# A nanobody at the helix and loops of a HicA toxin

A glutamate on a helix was the most distinctive residue of this site, offering both its charged side chain and its backbone to a binder. The target was a bacterial addiction module toxin of the HicA family, and the binder was a nanobody. All structures were computed, and every effect came from comparing predicted interfaces rather than from measurement.

Target sequence: MLAISPLNCLPENTPSPTAFTADGYSFTPELIRLLREAGCKFERPGKGDHDIWFSPITGVRFPVDHKIKSRHTANAVLKQAGLPKGF

Starting nanobody: QVKLQQSGGGLVQPGGSLRLSCAASESIYSSDVLGWYRQAPGNQRELVATILSSGTALYADSVKGRFTISRDNAKNTVYLQMNNLEPGDTAVYYCNLLRELGYGNYRNYWGQGTQVTVSS

Numbering ran sequentially along each chain, not by an antibody scheme. At the start, the nanobody's Ser53 and Ser54 in CDR2 hydrogen-bonded to that glutamate, Glu37, while its Val33 and Leu52 lay against the toxin's Ala38. Tyr106 in CDR3 reached the toxin's Gly39 and Pro56. The nanobody's Leu47, Thr50 and Leu58 gathered around the toxin's Pro84, and its Asp61 formed a salt bridge with the neighboring Lys85.

Every substitution below was made in the nanobody. Each design was built on and compared with the best design so far, initially the starting sequence.

## The Glu37 helix and the Gly39 loop

The first design combined Ser53Ile in CDR2 with Tyr106Trp in CDR3, and ranked far worse. Ile53 kept the backbone pairing with the toxin's Glu37 but lost serine's additional hydrogen bond. Trp106 still covered the toxin's Gly39 and Pro56, without tyrosine's bond to the Gly39 backbone. Neither substitution could be blamed alone.

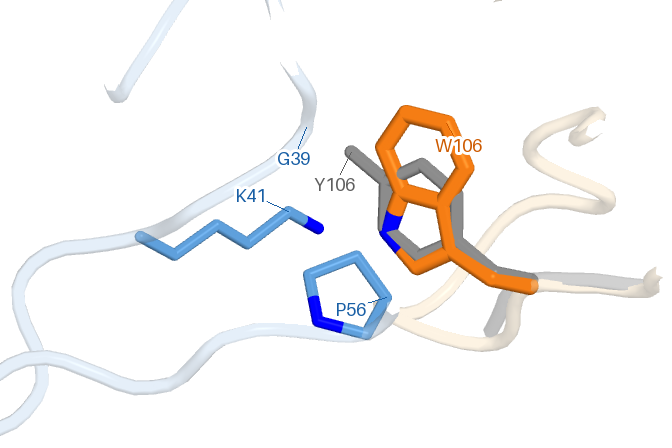
Tyr106Trp beside the toxin's Gly39, Lys41 and Pro56, with the old side chain gray, the new one orange and target residues blue. Each close-up shows one of several predicted models, with close polar atoms joined by dashes; only those that persist from model to model count as bonds in the text.

Ser54Asn in CDR2 with Leu98Val in CDR3 was strongly disfavored by the calculation. Ser54 had bonded to the toxin's Glu37, and Leu98 had grazed its Ala38, Pro56 and Ile57. Asparagine lengthened one side chain and valine shortened the other, but the variant could not be placed reliably, leaving the cause open.

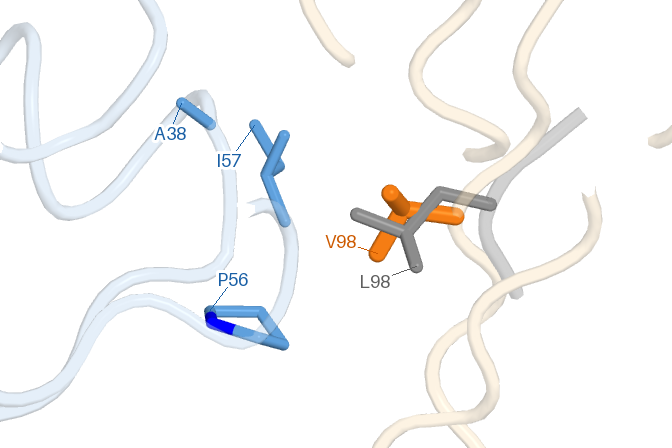
Leu98Val near the toxin's Ala38, Pro56 and Ile57.

Thr56Tyr in CDR2 and Glu100Gln in CDR3 together came out far behind in the prediction. The tyrosine settled against the toxin's Leu34, which threonine had only brushed, while Gln100 lost glutamate's faint contact with the toxin's Lys41. Removing a negative charge near that lysine may have outweighed the added packing.

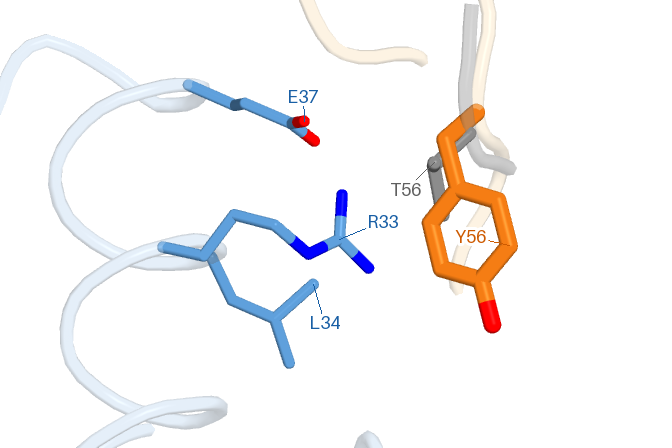
Thr56Tyr near the toxin's Arg33, Leu34 and Glu37.

A design with two CDR2 substitutions, Ser54Thr and Tyr59Lys, ranked much worse. Threonine preserved serine's contacts with the toxin's Glu37, and the nanobody's Asn108 gained a bond to the backbone of the toxin's Pro56. Lys59 lost only tyrosine's slight touch on the toxin's Lys85. These contacts did not explain so large a decline.

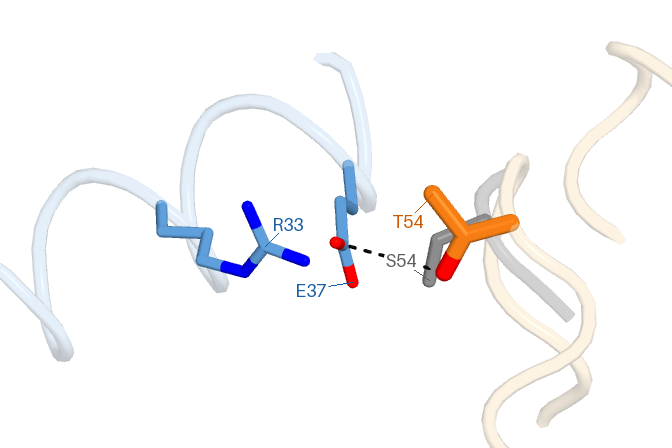
Ser54Thr beside the toxin's Arg33 and Glu37.

The calculation heavily disfavored Tyr59Met with Tyr106Arg. Arg106 retained the bond to the toxin's Gly39, but left Pro56 and brought positive charge close to Lys41, a plausible source of repulsion. Met59 no longer brushed the toxin's Lys85. The whole nanobody shifted, and its Thr50 came away from the toxin's Pro84.

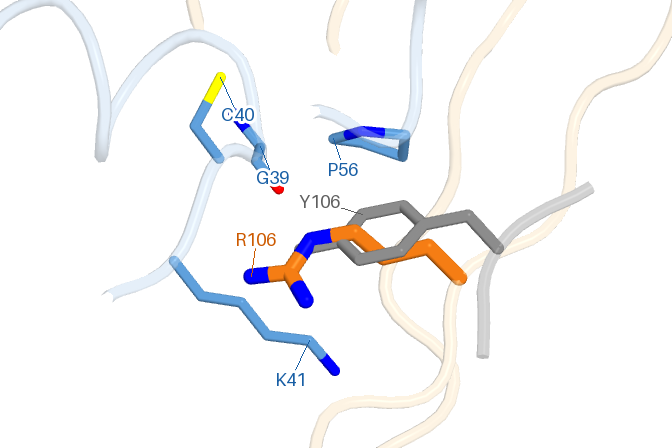
Tyr106Arg among the toxin's Gly39, Cys40, Lys41 and Pro56.

## The surfaces at Ala38 and Pro84

Leu52Phe in CDR2 paired with Leu98Trp came out well behind, and no dependable pose emerged. Leu52 had rested on the toxin's Leu34, Glu37 and Ala38, with Leu98 at the edge of the same alanine. Two bulky rings may have crowded this part of the helix.

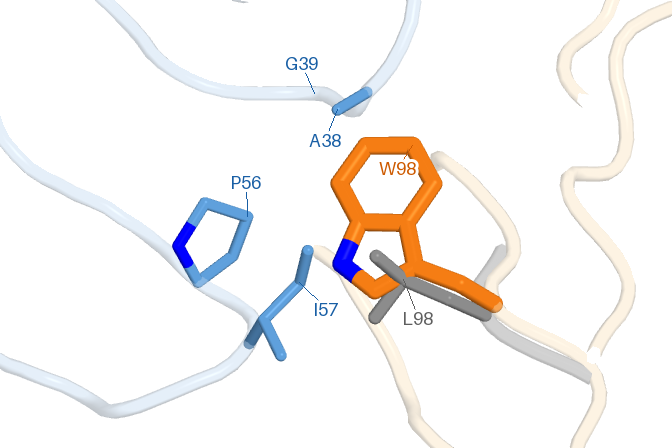
Leu98Trp, overlaid on the earlier pose, near the toxin's Ala38, Gly39, Pro56 and Ile57.

Leu98Gln, on its own, ranked far worse. Although leucine had only skimmed the toxin's Ala38, Pro56 and Ile57, replacing it left the nanobody's placement uncertain. A polar amide was probably a poor match for these nonpolar neighbors, showing that a lightly contacting residue could still matter.

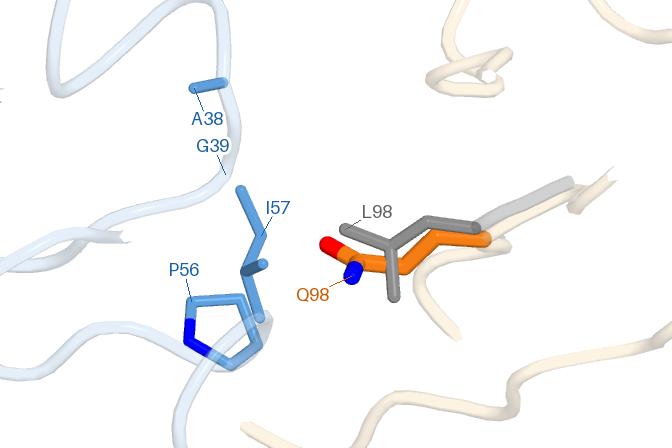
Leu98Gln near the toxin's Ala38, Gly39, Pro56 and Ile57.

Thr50Asp in CDR2 and Gly104Glu in CDR3 were strongly disfavored as a pair, and yielded no reliable complex. Thr50 had lain against the toxin's Pro84, while Gly104 had just reached its Lys41. Burying a carboxylate against proline could have been costly, as could losing glycine's flexibility.

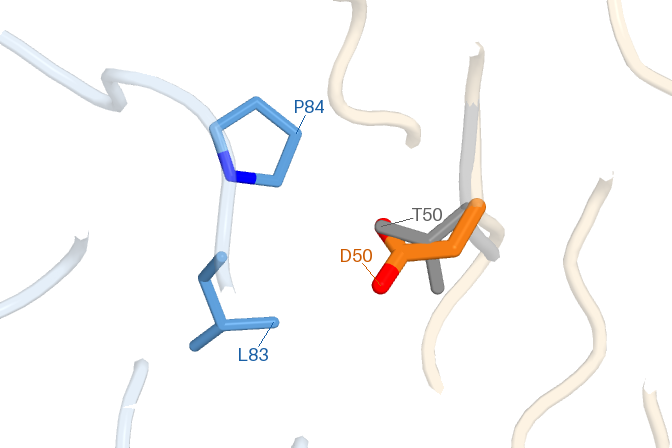
Thr50Asp, overlaid on the earlier pose, beside the toxin's Leu83 and Pro84.

With Val33Tyr in CDR1 and Ser53Asn, the design fell far behind in the prediction. Valine had sat on the toxin's Ala38 and serine had bonded to Glu37, but the variant's position could not be established. Tyrosine may have been too large for valine's place, although the asparagine could also have contributed.

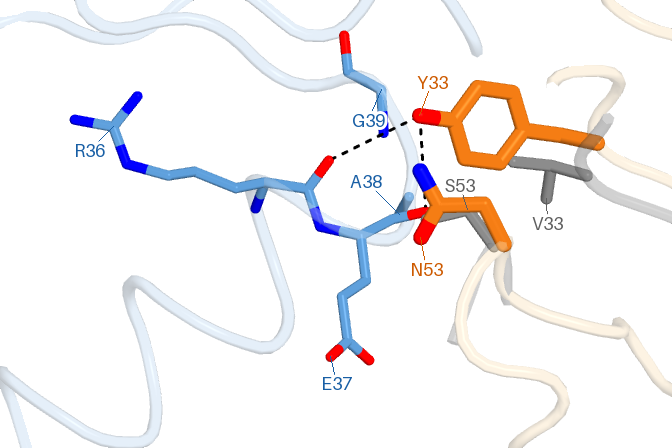
Val33Tyr and Ser53Asn along the toxin's Arg36, Glu37, Ala38 and Gly39.

## CDR3 near Lys41 and CDR2 along the helix

The single substitution Tyr106Phe ranked better and became the best design so far. Removing the hydroxyl cost the hydrogen bond to the toxin's Gly39, yet the ring stayed on Gly39 and Pro56 and now also lay against Lys41. The packing apparently mattered more than the bond, perhaps because a hydroxyl must shed water to enter an interface.

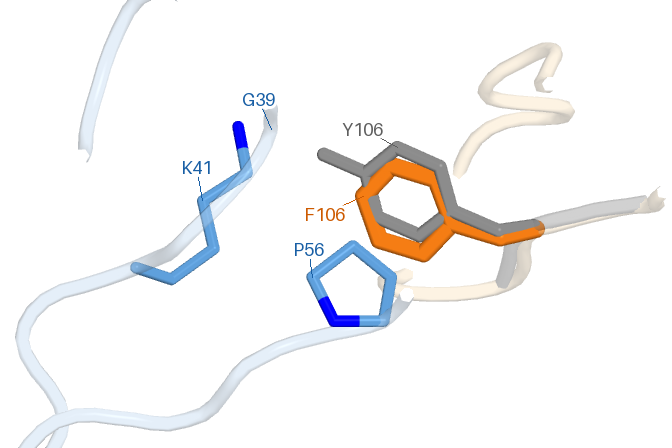
Tyr106Phe beside the toxin's Gly39, Lys41 and Pro56, with the old binder overlaid on the new pose.

Ser54Ile, added to the Phe106 design, was heavily disfavored by the calculation. Serine had bonded to the toxin's Glu37, whereas the isoleucine variant had no trustworthy pose. Isoleucine branches right beside the backbone, which may have been awkward at this point in CDR2.

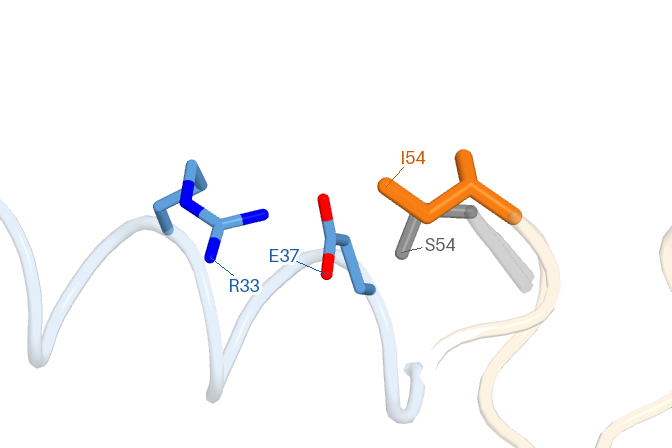
Ser54Ile near the toxin's Arg33 and Glu37.

Ser53Lys with Asn108His in CDR3 came out ahead, and both were carried forward alongside Phe106. Lys53 gave up serine's extra hydrogen bond but kept the backbone pairing and packing with the toxin's Glu37, to which the nanobody's Thr56 now also bonded. Where asparagine had only grazed the toxin's Pro56, His108 bonded to the backbone of Pro56 and Ile57 and leaned on Ile57. Either substitution could have supplied the gain.

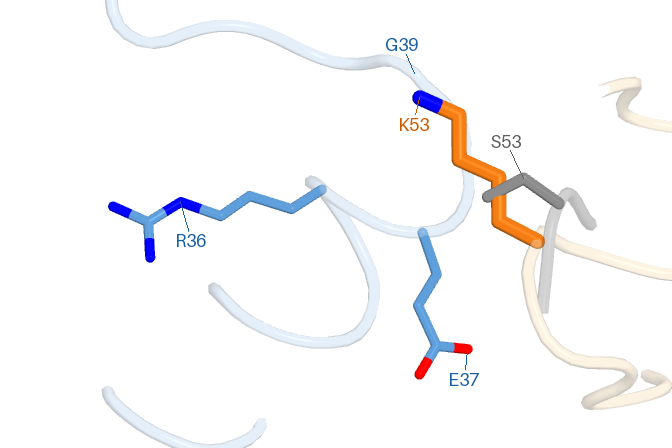
Ser53Lys beside the toxin's Arg36, Glu37 and Gly39.

Val33Thr together with Leu58Ile in CDR2 ranked much worse, and the complex could no longer be modelled with confidence. Threonine introduced a hydroxyl where valine had met the toxin's Ala38, and isoleucine moved the branch point of a side chain that had covered Pro84. Either modest change might have spoiled a close nonpolar fit.

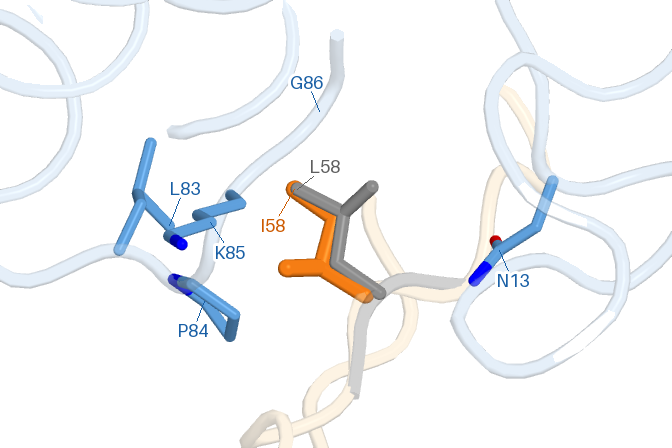
Leu58Ile, overlaid on the earlier pose, near the toxin's Leu83, Pro84, Lys85 and Gly86.

The prediction put Phe106Glu with His108Met far behind. Glu106 formed a salt bridge with the toxin's Lys41 and still met Pro56, but lost the ring's packing on Gly39 and Lys41. Met108 stayed against the toxin's Ile57 without histidine's hydrogen bonds, and the nanobody's Thr56 lost its bond to Glu37. The new charge pair evidently did not compensate.

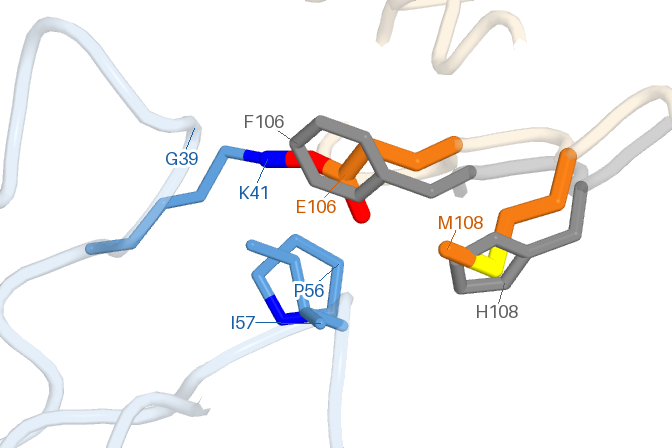
Phe106Glu and His108Met among the toxin's Gly39, Lys41, Pro56 and Ile57.

## The helix face and its flanking prolines

Val33Ile with Ser54Leu was favored by the calculation, and the pair joined the best design so far. Ile33 met the toxin's Ala38 as valine had, with a slightly larger side chain. Ser54 had by then lost steady contact, whereas Leu54 lay against the toxin's Glu37 and bonded to it through its own backbone. These changes seemed to outweigh the loss of the nanobody's Glu100 salt bridge and Phe106 packing, both with the toxin's Lys41. Leucine branches farther from the backbone than isoleucine, which might explain the contrast with Ser54Ile, although other positions differed too.

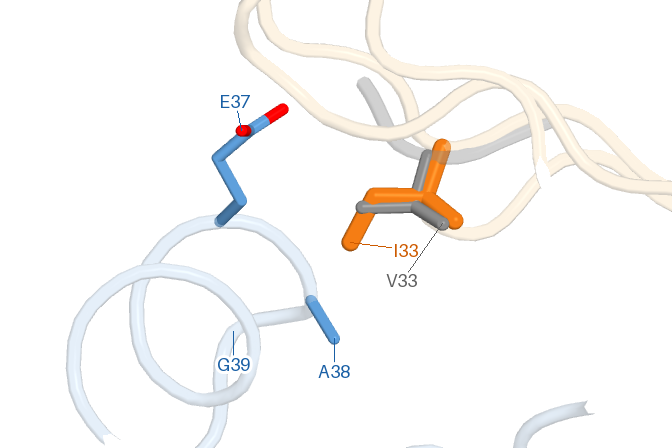
Val33Ile beside the toxin's Glu37, Ala38 and Gly39.

Leu58Gln and Tyr59Gln, side by side in CDR2, ranked far worse. Gln58 still touched the toxin's Pro84, probably as a poorer partner for its nonpolar ring, and Gln59 no longer brushed Lys85. The nanobody's Glu100 regained its salt bridge, but Leu54 lost its bond to the toxin's Glu37 and Asp61 its packing on Lys85.

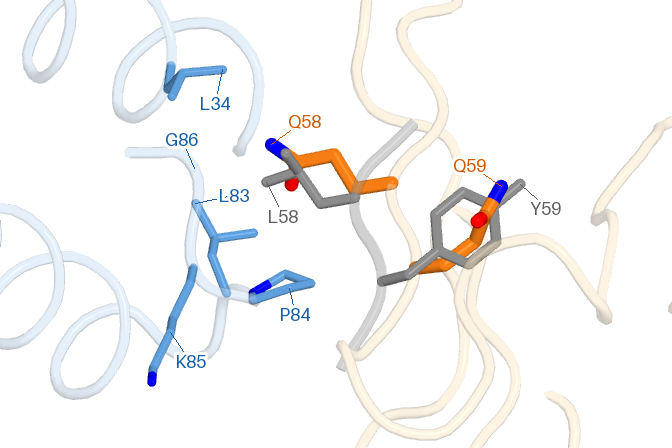
Leu58Gln and Tyr59Gln near the toxin's Leu34, Leu83, Pro84 and Lys85.

His108Ser came out about level in the prediction, so histidine was retained. Serine made no lasting contact, giving up the bonds and packing at the toxin's Pro56 and Ile57. Those contacts apparently added little in this background, hinting that Lys53 had mattered more in the earlier pair.

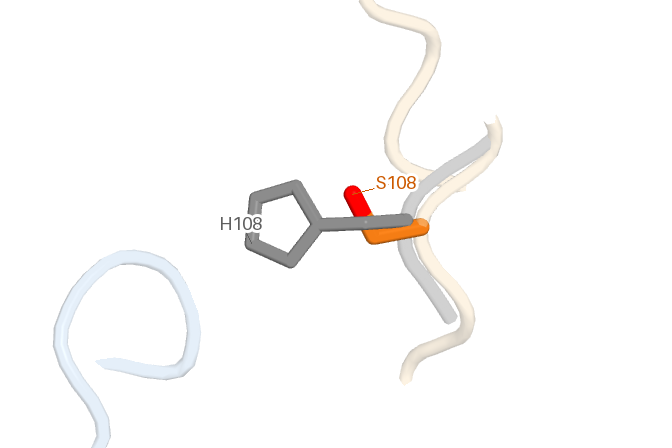
His108Ser, with the old binder overlaid on the new pose and no target residue close enough to be drawn.

Leu98Ile ranked worse, and leucine stayed. By then Leu98 rested on both Pro56 and Ile57 of the toxin, while isoleucine reached only Ile57. The nanobody's Glu100 and Phe106 recovered their contacts with the toxin's Lys41, but Leu54 lost its bond to Glu37. Since the two isomers are similarly hydrophobic, shape was the likely cause.

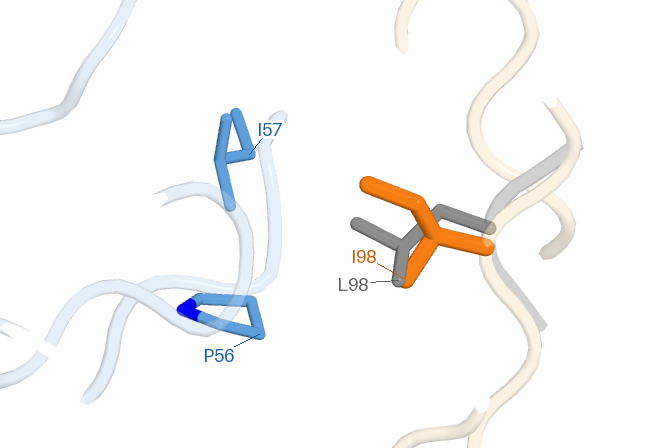
Leu98Ile beside the toxin's Pro56 and Ile57.

## The assembled interface

The best design overall carried Val33Ile, Ser53Lys, Ser54Leu, Tyr106Phe and Asn108His. It ranked far better than the starting nanobody, and its interface was predicted with confidence.

Final nanobody: QVKLQQSGGGLVQPGGSLRLSCAASESIYSSDILGWYRQAPGNQRELVATILKLGTALYADSVKGRFTISRDNAKNTVYLQMNNLEPGDTAVYYCNLLRELGYGNFRHYWGQGTQVTVSS

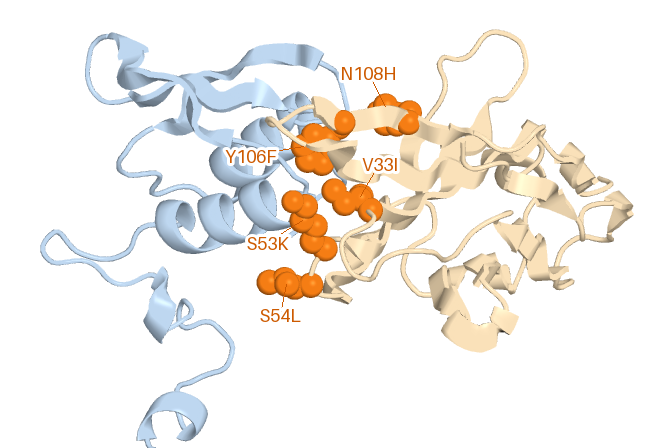
The final complex, with the toxin pale blue, the nanobody pale orange and the side chains that differ from the start as orange spheres.

The predictions favored a binder that held the toxin's Glu37 with CDR2, through the backbones of Lys53 and Leu54 and through Thr56. Around this polar center they favored closely fitted, mostly nonpolar side chains: Ile33 and Leu52 on the toxin's Ala38, Leu98 on its Pro56 and Ile57, and Phe106 across its Gly39 and Pro56. Leu47, Thr50 and Leu58 covered the toxin's Pro84, with Asp61 pairing with Lys85. Binder position 108 accepted either histidine or serine.

The clearest things to avoid, each tested alone, were glutamine or isoleucine at binder position 98 and isoleucine at 54. Paired substitutions also argued, less decisively, against large rings at 33, 52 and 98, charge at 50 or 106, and a polar residue at 58. Salt bridges to the toxin's Lys41 did not rescue designs that lost contacts elsewhere, so the predictions favored preserving the hold on Glu37 and the nonpolar fit around it.